# Substitutions in a minibinder against the toxin RelE

The target is the addiction module toxin RelE from Candidatus Woesebacteria.

Target sequence: MEVVVTPQAKKQIKKLSKVTQILIVEKLKKLELGILVNFQKLSGYKGAFRVRVGNYRIVYRLLKGKAYVVLVGHRKEIYLLLRKLLG

Starting binder sequence: MSIYKEKIEKAKKMLEKVKKSGDLEEIADLFDFIFDLMDEMGFSDDEIEDIQKEVEEEVEELIKKSGNGGSNKAQIIYILYLLIKRLEKKA

Folding the sequences together gives this model.
């Protein structure tokens, strides 16, 4: 499955520590290979999923056979950011 | 404090396995386990972020002194070691 990181999510990842960025990339590789486990569906947002790395969350959407990484943010702020992005 | 001692010992066991395997999935699992434990121990989000930053800076200083920090995996494994040591001191 192709994984596409949006410009917004790319900027959000770049602000994070080196360790967190490396571990995020590892999770995205698993998503691309179709072997990612420990993801959660986001209640209220059809086709949206969440994966964790430490205190951060990666939100992706499945659209037309691709996974779009739309947000990366702190667990405390991720739902506020998601609401602002998707309504 | 005794309930966190068992989880700290589990983190130590996971670290030893990771040191042998070098498996990034196991490294990520241990990373997440440690952050869950800090949350359970009552650290605020700001405290957890400060601890991670301090540990990462400590590793960066060691790299500067040696002139070579090894692989990304080796650096992350040492960061995990230092995080566990911080939790051990607090438990």
């Amino acid at each position: 499955m192709e994984v596409v990181v949006t410009p917004q999510a790319k900027k959000q990842i770049k602000k994070l520590s080196k360790v967190t960025q490396i571990l995020i990339v590892e999770k995205l590789k698993k998503l691309e290979l179709g072997i990612l486990v420990n993801f959660q569906k986001l209640s209220g947002y059809k086709g949206a999923f969440r994966v964790r790395v430490g205190n951060y969350r990666i939100v992706y959407r499945l659209l037309k056979g691709k996974a779009y990484v739309v947000l990366v943010g702190h667990r405390k702020e991720i739902y506020l950011l998601l609401r602002k992005l998707l309504g | 404090m005794s309930i966190y001692k068992e989880k700290i010992e589990k983190a130590k066991k996971m670290l030893e396995k990771v040191k042998k395997s070098g498996d990034l999935e196991e490294i990520a699992d241990l990373f997440d386990f440690i952050f869950d434990l800090m949350d359970e121990m009552g650290f605020s989000d700001d405290e957890i972020e400060d601890i991670q930053k301090e540990v990462e800076e400590e590793v960066e200083e060691l790299i500067k002194k040696s002139g070579n920090g090894g692989s990304n995996k080796a650096q992350i494994i040492y960061i995990l070691y230092l995080l566990i040591k911080r939790l051990e001191k607090k438990a």

All structures and binding changes here are computed predictions, not measurements.

## Helix 2 and the target surface around L23

Q: What does the binder substitution F31R do?

A: It is predicted to be very harmful, so the starting design remains the current lead. F31, in helix 2, rests against target V19, L23, V53 and G54, whereas the mutant cannot be placed reliably on the target. Arginine's charge probably suits this largely nonpolar patch poorly.

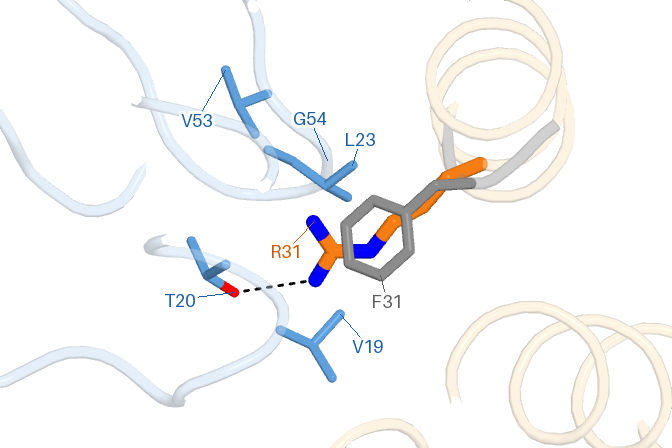
F31R beside target V19, T20, L23, V53 and G54, with the old side chain gray, the new one orange and target residues blue. Only one of the repeated predictions is pictured each time, with dashes for its possible hydrogen bonds; the description keeps to bonds found in a majority of the models.

Q: How does E25S, earlier in that helix, fare?

A: It is computed to be favorable, and this mutant becomes the current lead. E25 lies against target K30 and forms a salt bridge with it; the smaller serine makes a hydrogen bond instead. That exchange does not obviously explain the gain.

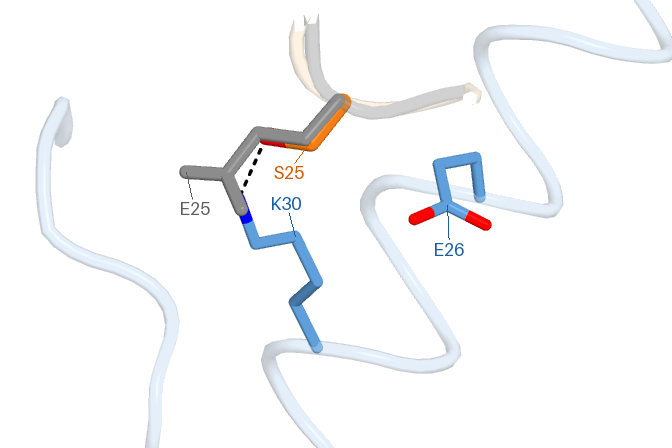
E25S beside target E26 and K30.

Q: What if D32E lengthens an acidic side chain in helix 2?

A: The substitution is predicted to be harmful and is dropped. D32 forms salt bridges with target K27 and R52 and a hydrogen bond to the G54 backbone. Glutamate keeps that hydrogen bond and touches K27 and V53, but loses the bridges, while binder F31 loses target V53 and G54. The extra length may disturb the neighboring fit.

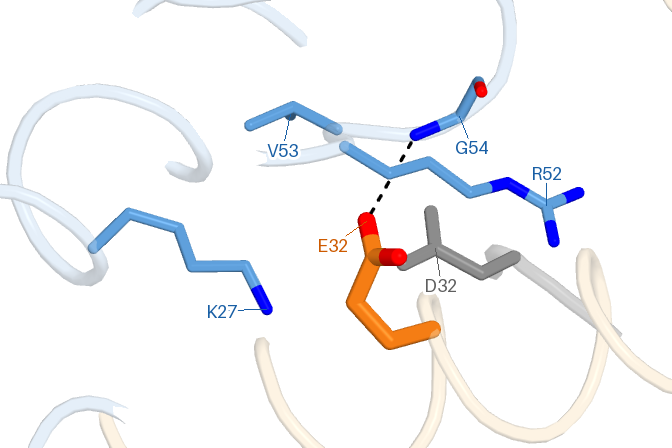
D32E with target K27, R52, V53 and G54.

Q: Does I27T, also in helix 2, make a difference?

A: It is computed to be unfavorable, and isoleucine stays. Either residue only grazes target L23. Elsewhere, binder D29 gains a salt bridge to target K30, but binder S25, F31 and D32 lose links to target K30, V19 and R52, respectively. The effect may be indirect, through the seating of the helix.

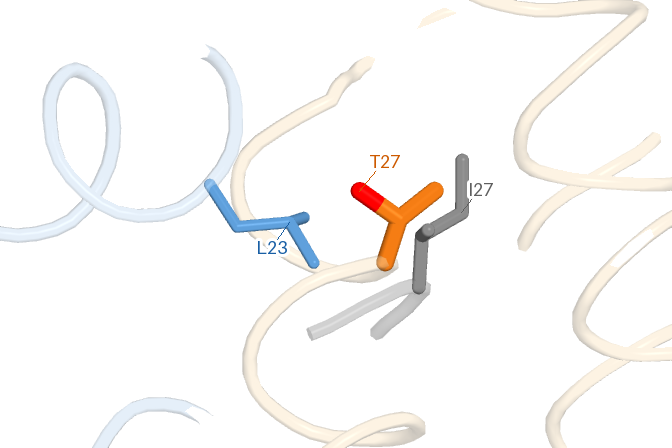
I27T near target L23.

Q: What happens when D32N removes a charge?

A: This is predicted to be helpful and joins E25S in the current lead. Asparagine gives up the salt bridges to target K27 and R52, but still lies against R52 and hydrogen-bonds to the backbone of both R52 and G54. Binder D29 now pairs with target K27, while binder S25 loses its hydrogen bond. Taken with D32E, this suggests that a short side chain able to bond with the backbone matters more here than charge.

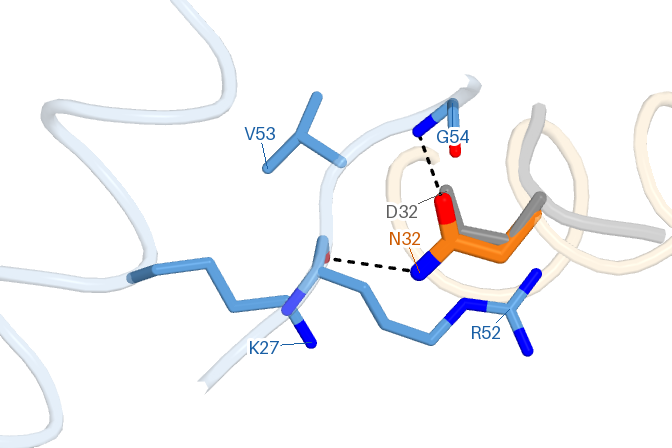
D32N with target K27, R52, V53 and G54.

## Helix 4 and its neighboring helices

Q: How do I27M, N72D and K89A perform together?

A: The combination is computed to be favorable, and all three are carried forward. In helix 4, D72 turns a hydrogen bond with target K18 into a salt bridge and stays against I22. Binder position 27 still just brushes target L23, and position 89 has no lasting contact. Binder A28 and I79 newly meet target L23 and V19, respectively. Charge pairing and added packing could both contribute, but this mutant cannot separate them.

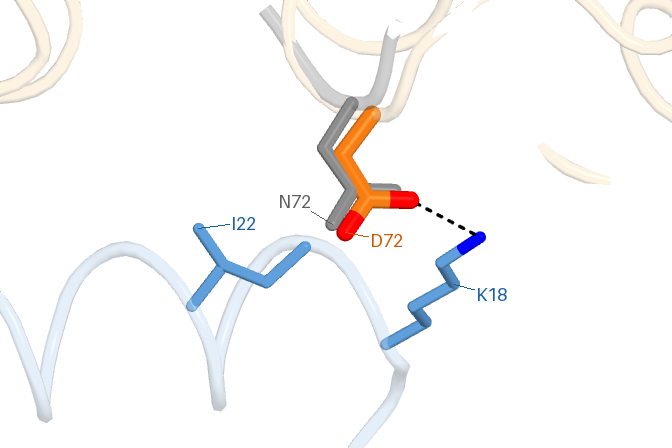
N72D beside target K18 and I22.

Q: What about N32L and D36G in helix 2, with I48V in helix 3?

A: This set is predicted to be very harmful and is discarded. In the current lead, N32 bonds to the target backbone, D36 pairs with target R52, and I48 skims target N55 and R75. The mutant has no dependable bound arrangement. Leucine and glycine cannot supply those polar side-chain contacts, and glycine may loosen the helix, though no single cause is isolated.

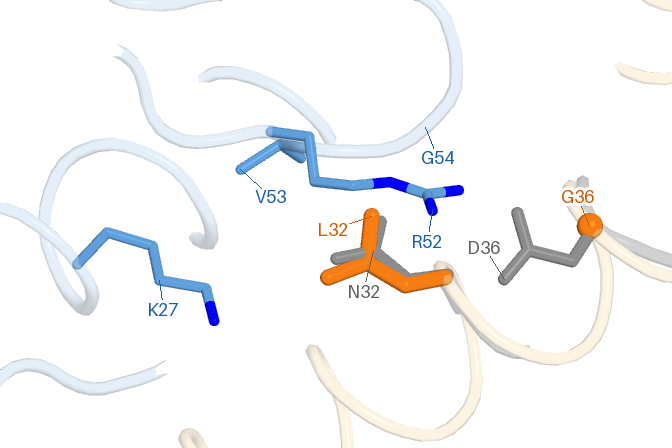
N32L and D36G, overlaid on the earlier design's pose, with target K27, R52, V53 and G54.

Q: What does F35H do in helix 2?

A: It is predicted to be harmless, without improving on the current lead, which keeps F35. Phenylalanine covers target G54 and N55; histidine retains only G54, while binder Q52 gains a hydrogen bond to target S17. Another flat ring may be an adequate replacement over the exposed backbone at glycine.

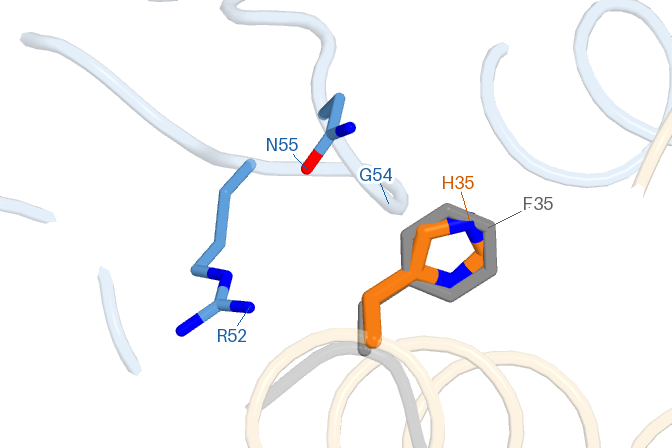
F35H with target R52, G54 and N55.

Q: How does F31I compare?

A: It is computed to be strongly unfavorable, so F31 stays. In the current lead the ring spans target L23, V53 and G54. Isoleucine reaches only L23, and binder A28 loses its own contact there. Together with F31R, this suggests that the site needs the ring's reach and shape as well as nonpolar character.

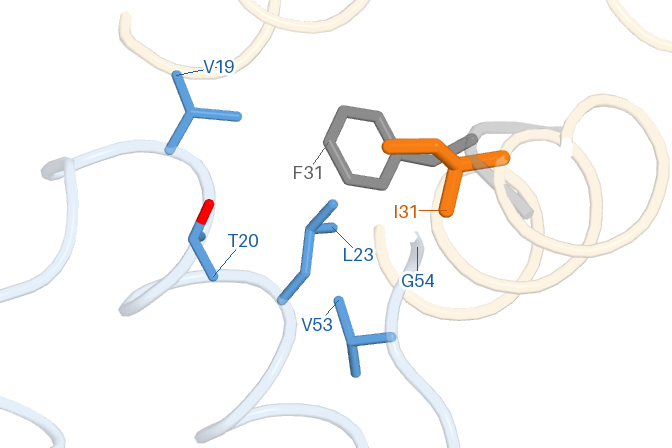
F31I with target V19, T20, L23, V53 and G54.

Q: What is the effect of A91L at the binder's C-terminus?

A: The substitution is computed to be neutral and is not adopted. Neither residue at this loop position makes a steady contact with the target, which probably explains the indifference.

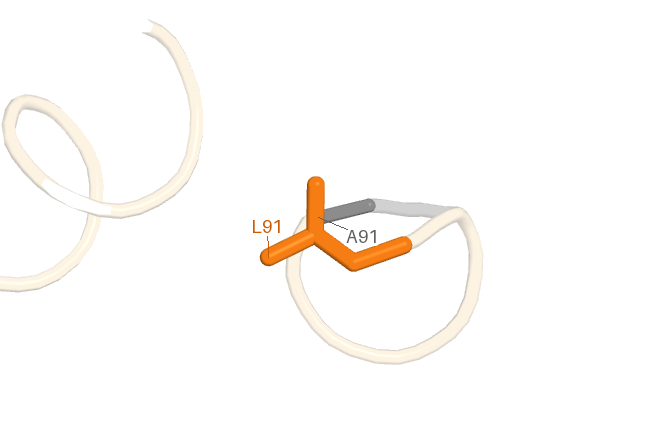
A91L, with no target residue close enough to show.

Q: What follows from combining F35M, D36E and I48L?

A: The combination is predicted to be very harmful, leaving the current lead unchanged. M35 still touches target G54 and N55, and E36 keeps the salt bridge to target R52. L48 meets target N55 more fully than isoleucine does, and binder D45 gains contact with target K76. These contacts do not explain the large decline.

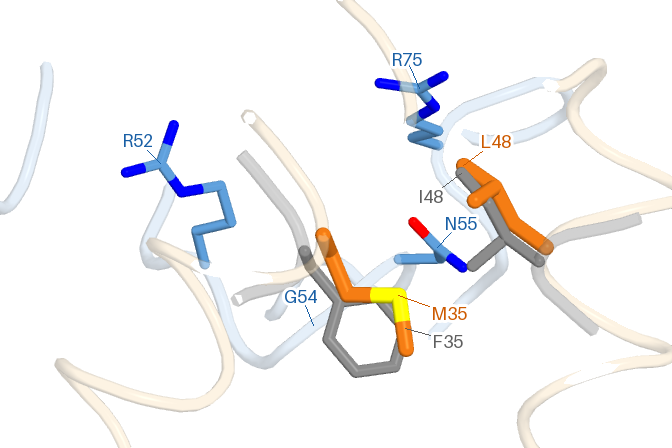
F35M and I48L with target R52, G54, N55 and R75.

Q: What if A89K restores the original lysine in helix 4?

A: The reversal is predicted to be harmless but brings no gain, so A89 remains. Neither residue engages the target steadily. The earlier triple mutant's benefit therefore probably comes from I27M, N72D or both.

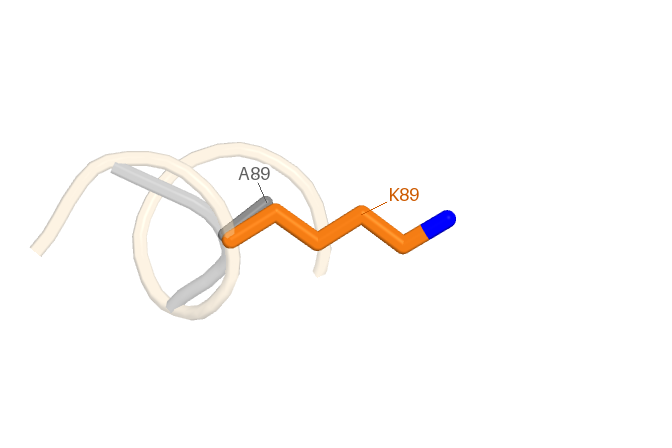
A89K, with no target residue near enough to draw.

## The target-facing sides of helices 2 and 3

Q: How does a mutant with A28F, F31G and I79A behave?

A: It is computed to be strongly unfavorable and is set aside. In the current lead, A28 touches target L23, F31 covers L23, V53 and G54, and I79 meets V19. No trustworthy placement emerges for the mutant. Losing the F31 ring is a plausible cause given the single substitutions there, but crowding at 28 or lost packing at 79 could contribute.

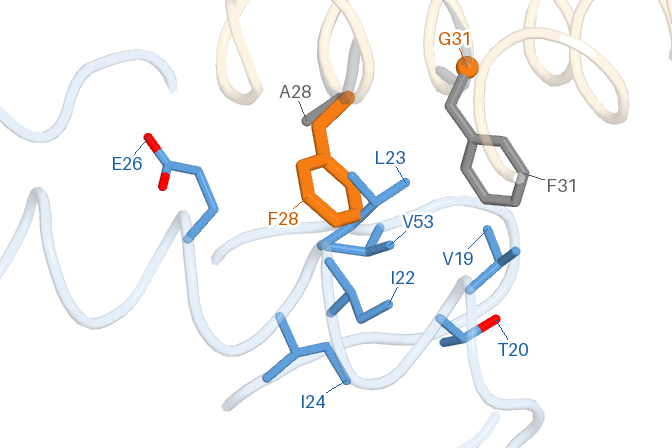
A28F and F31G, overlaid on the earlier design's pose, with target residues including V19, I22, L23 and V53.

Q: What about F35Y with the helix 3 substitutions D45N and E49V?

A: Together they are predicted to be very harmful, and none is kept. Y35 still covers target G54 and N55. N45 trades the salt bridge with target R75 for a hydrogen bond and touches K76 instead of H74. V49 contacts target H74 without glutamate's hydrogen bond. Binder A28 and F31 also lose packing. Removing acids beside a basic stretch may be costly, although tyrosine's share is unknown.

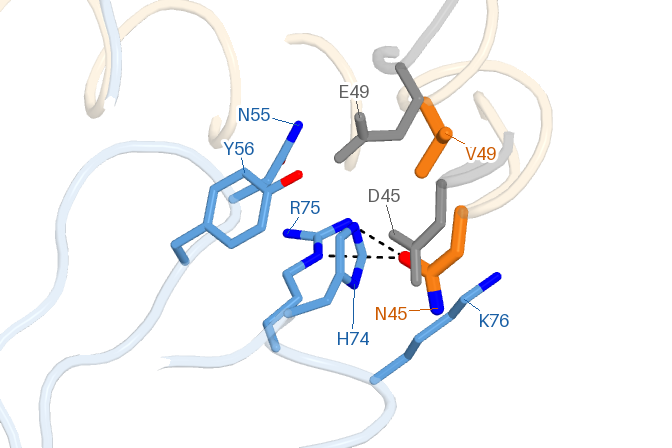
D45N and E49V with target N55, Y56, H74, R75 and K76.

Q: What do L24V, D46H and E56R do together?

A: This mutant is computed to be strongly unfavorable, so the current lead stands. In helix 2, the shorter V24 keeps target E26 but loses I22. In helix 3, H46 loses aspartate's salt bridge to target K76, and R56 merely brushes target S17, where glutamate makes a hydrogen bond. Binder D45 loses target H74, and binder Q52 its bond to target T20. Reduced packing and a less negative surface may both count.

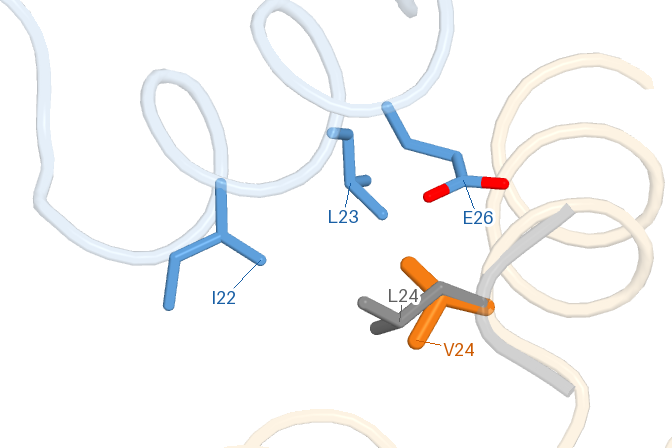
L24V beside target I22, L23 and E26.

Q: How does F35Q fare on its own?

A: It is predicted to be very harmful, and F35 is retained. Glutamine still touches target G54 and N55 and even adds a hydrogen bond to N55, while binder Q52 loses its bond to target T20. Since histidine is tolerated, a flat ring may matter more than an extra polar bond. The methionine mutant fits that reading and the tyrosine mutant suggests that a ring is no guarantee, but both carry other substitutions.

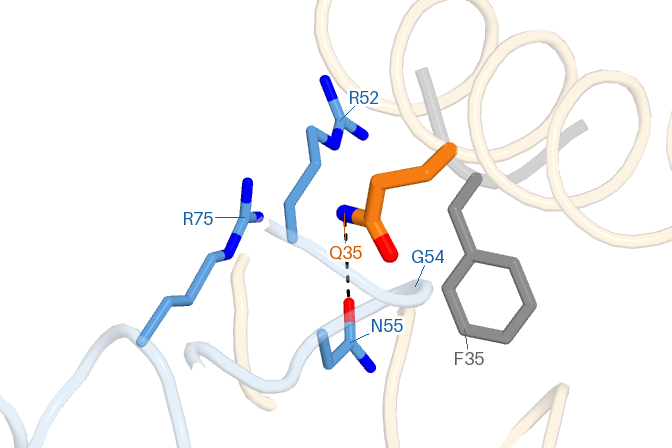
F35Q with target R52, G54, N55 and R75.

## The whole interface

The best design carries E25S, I27M, D32N, N72D and K89A. It is predicted to be far better than the start, with a confidently modelled interface.

Final binder sequence: MSIYKEKIEKAKKMLEKVKKSGDLSEMADLFNFIFDLMDEMGFSDDEIEDIQKEVEEEVEELIKKSGNGGSDKAQIIYILYLLIKRLEAKA

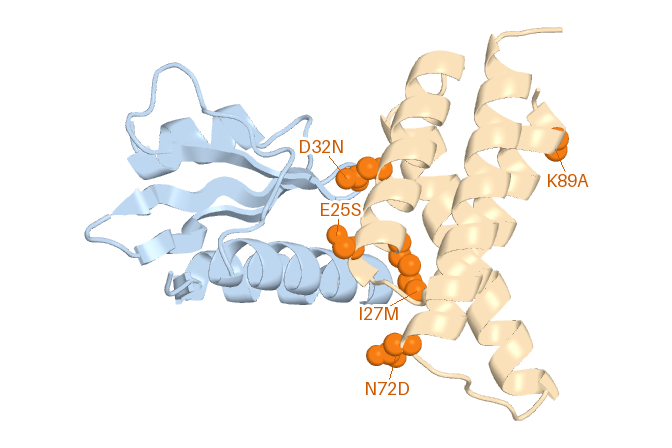
The final complex, with the target pale blue, the binder pale orange and side chains that differ from the start as orange spheres.

The predictions favor a binder with phenylalanine at 31 against target L23, V53 and G54, and phenylalanine or histidine at 35 over target G54. At binder position 32 they prefer asparagine, which bonds to the target backbone, over either acid, and at 25 they prefer serine to glutamate. Binder L24, A28, I76 and I79 extend the nonpolar contact across target V19, I22 and L23.

Around this center, the favored design sets acids against the target's positive charges: binder D29 with K27, D36 with R52, D39 and D45 with R75, D46 with K76, and D72 with K18. Binder E49, Q52 and E56 add hydrogen bonds to target H74, T20 and S17. None of these is tested alone, so their individual worth is uncertain.

The predictions argue against charged or smaller side chains at binder position 31, glutamine at 35, glutamate at 32 and threonine at 27. More tentatively, they also argue against removing the acids that face RelE's basic surface.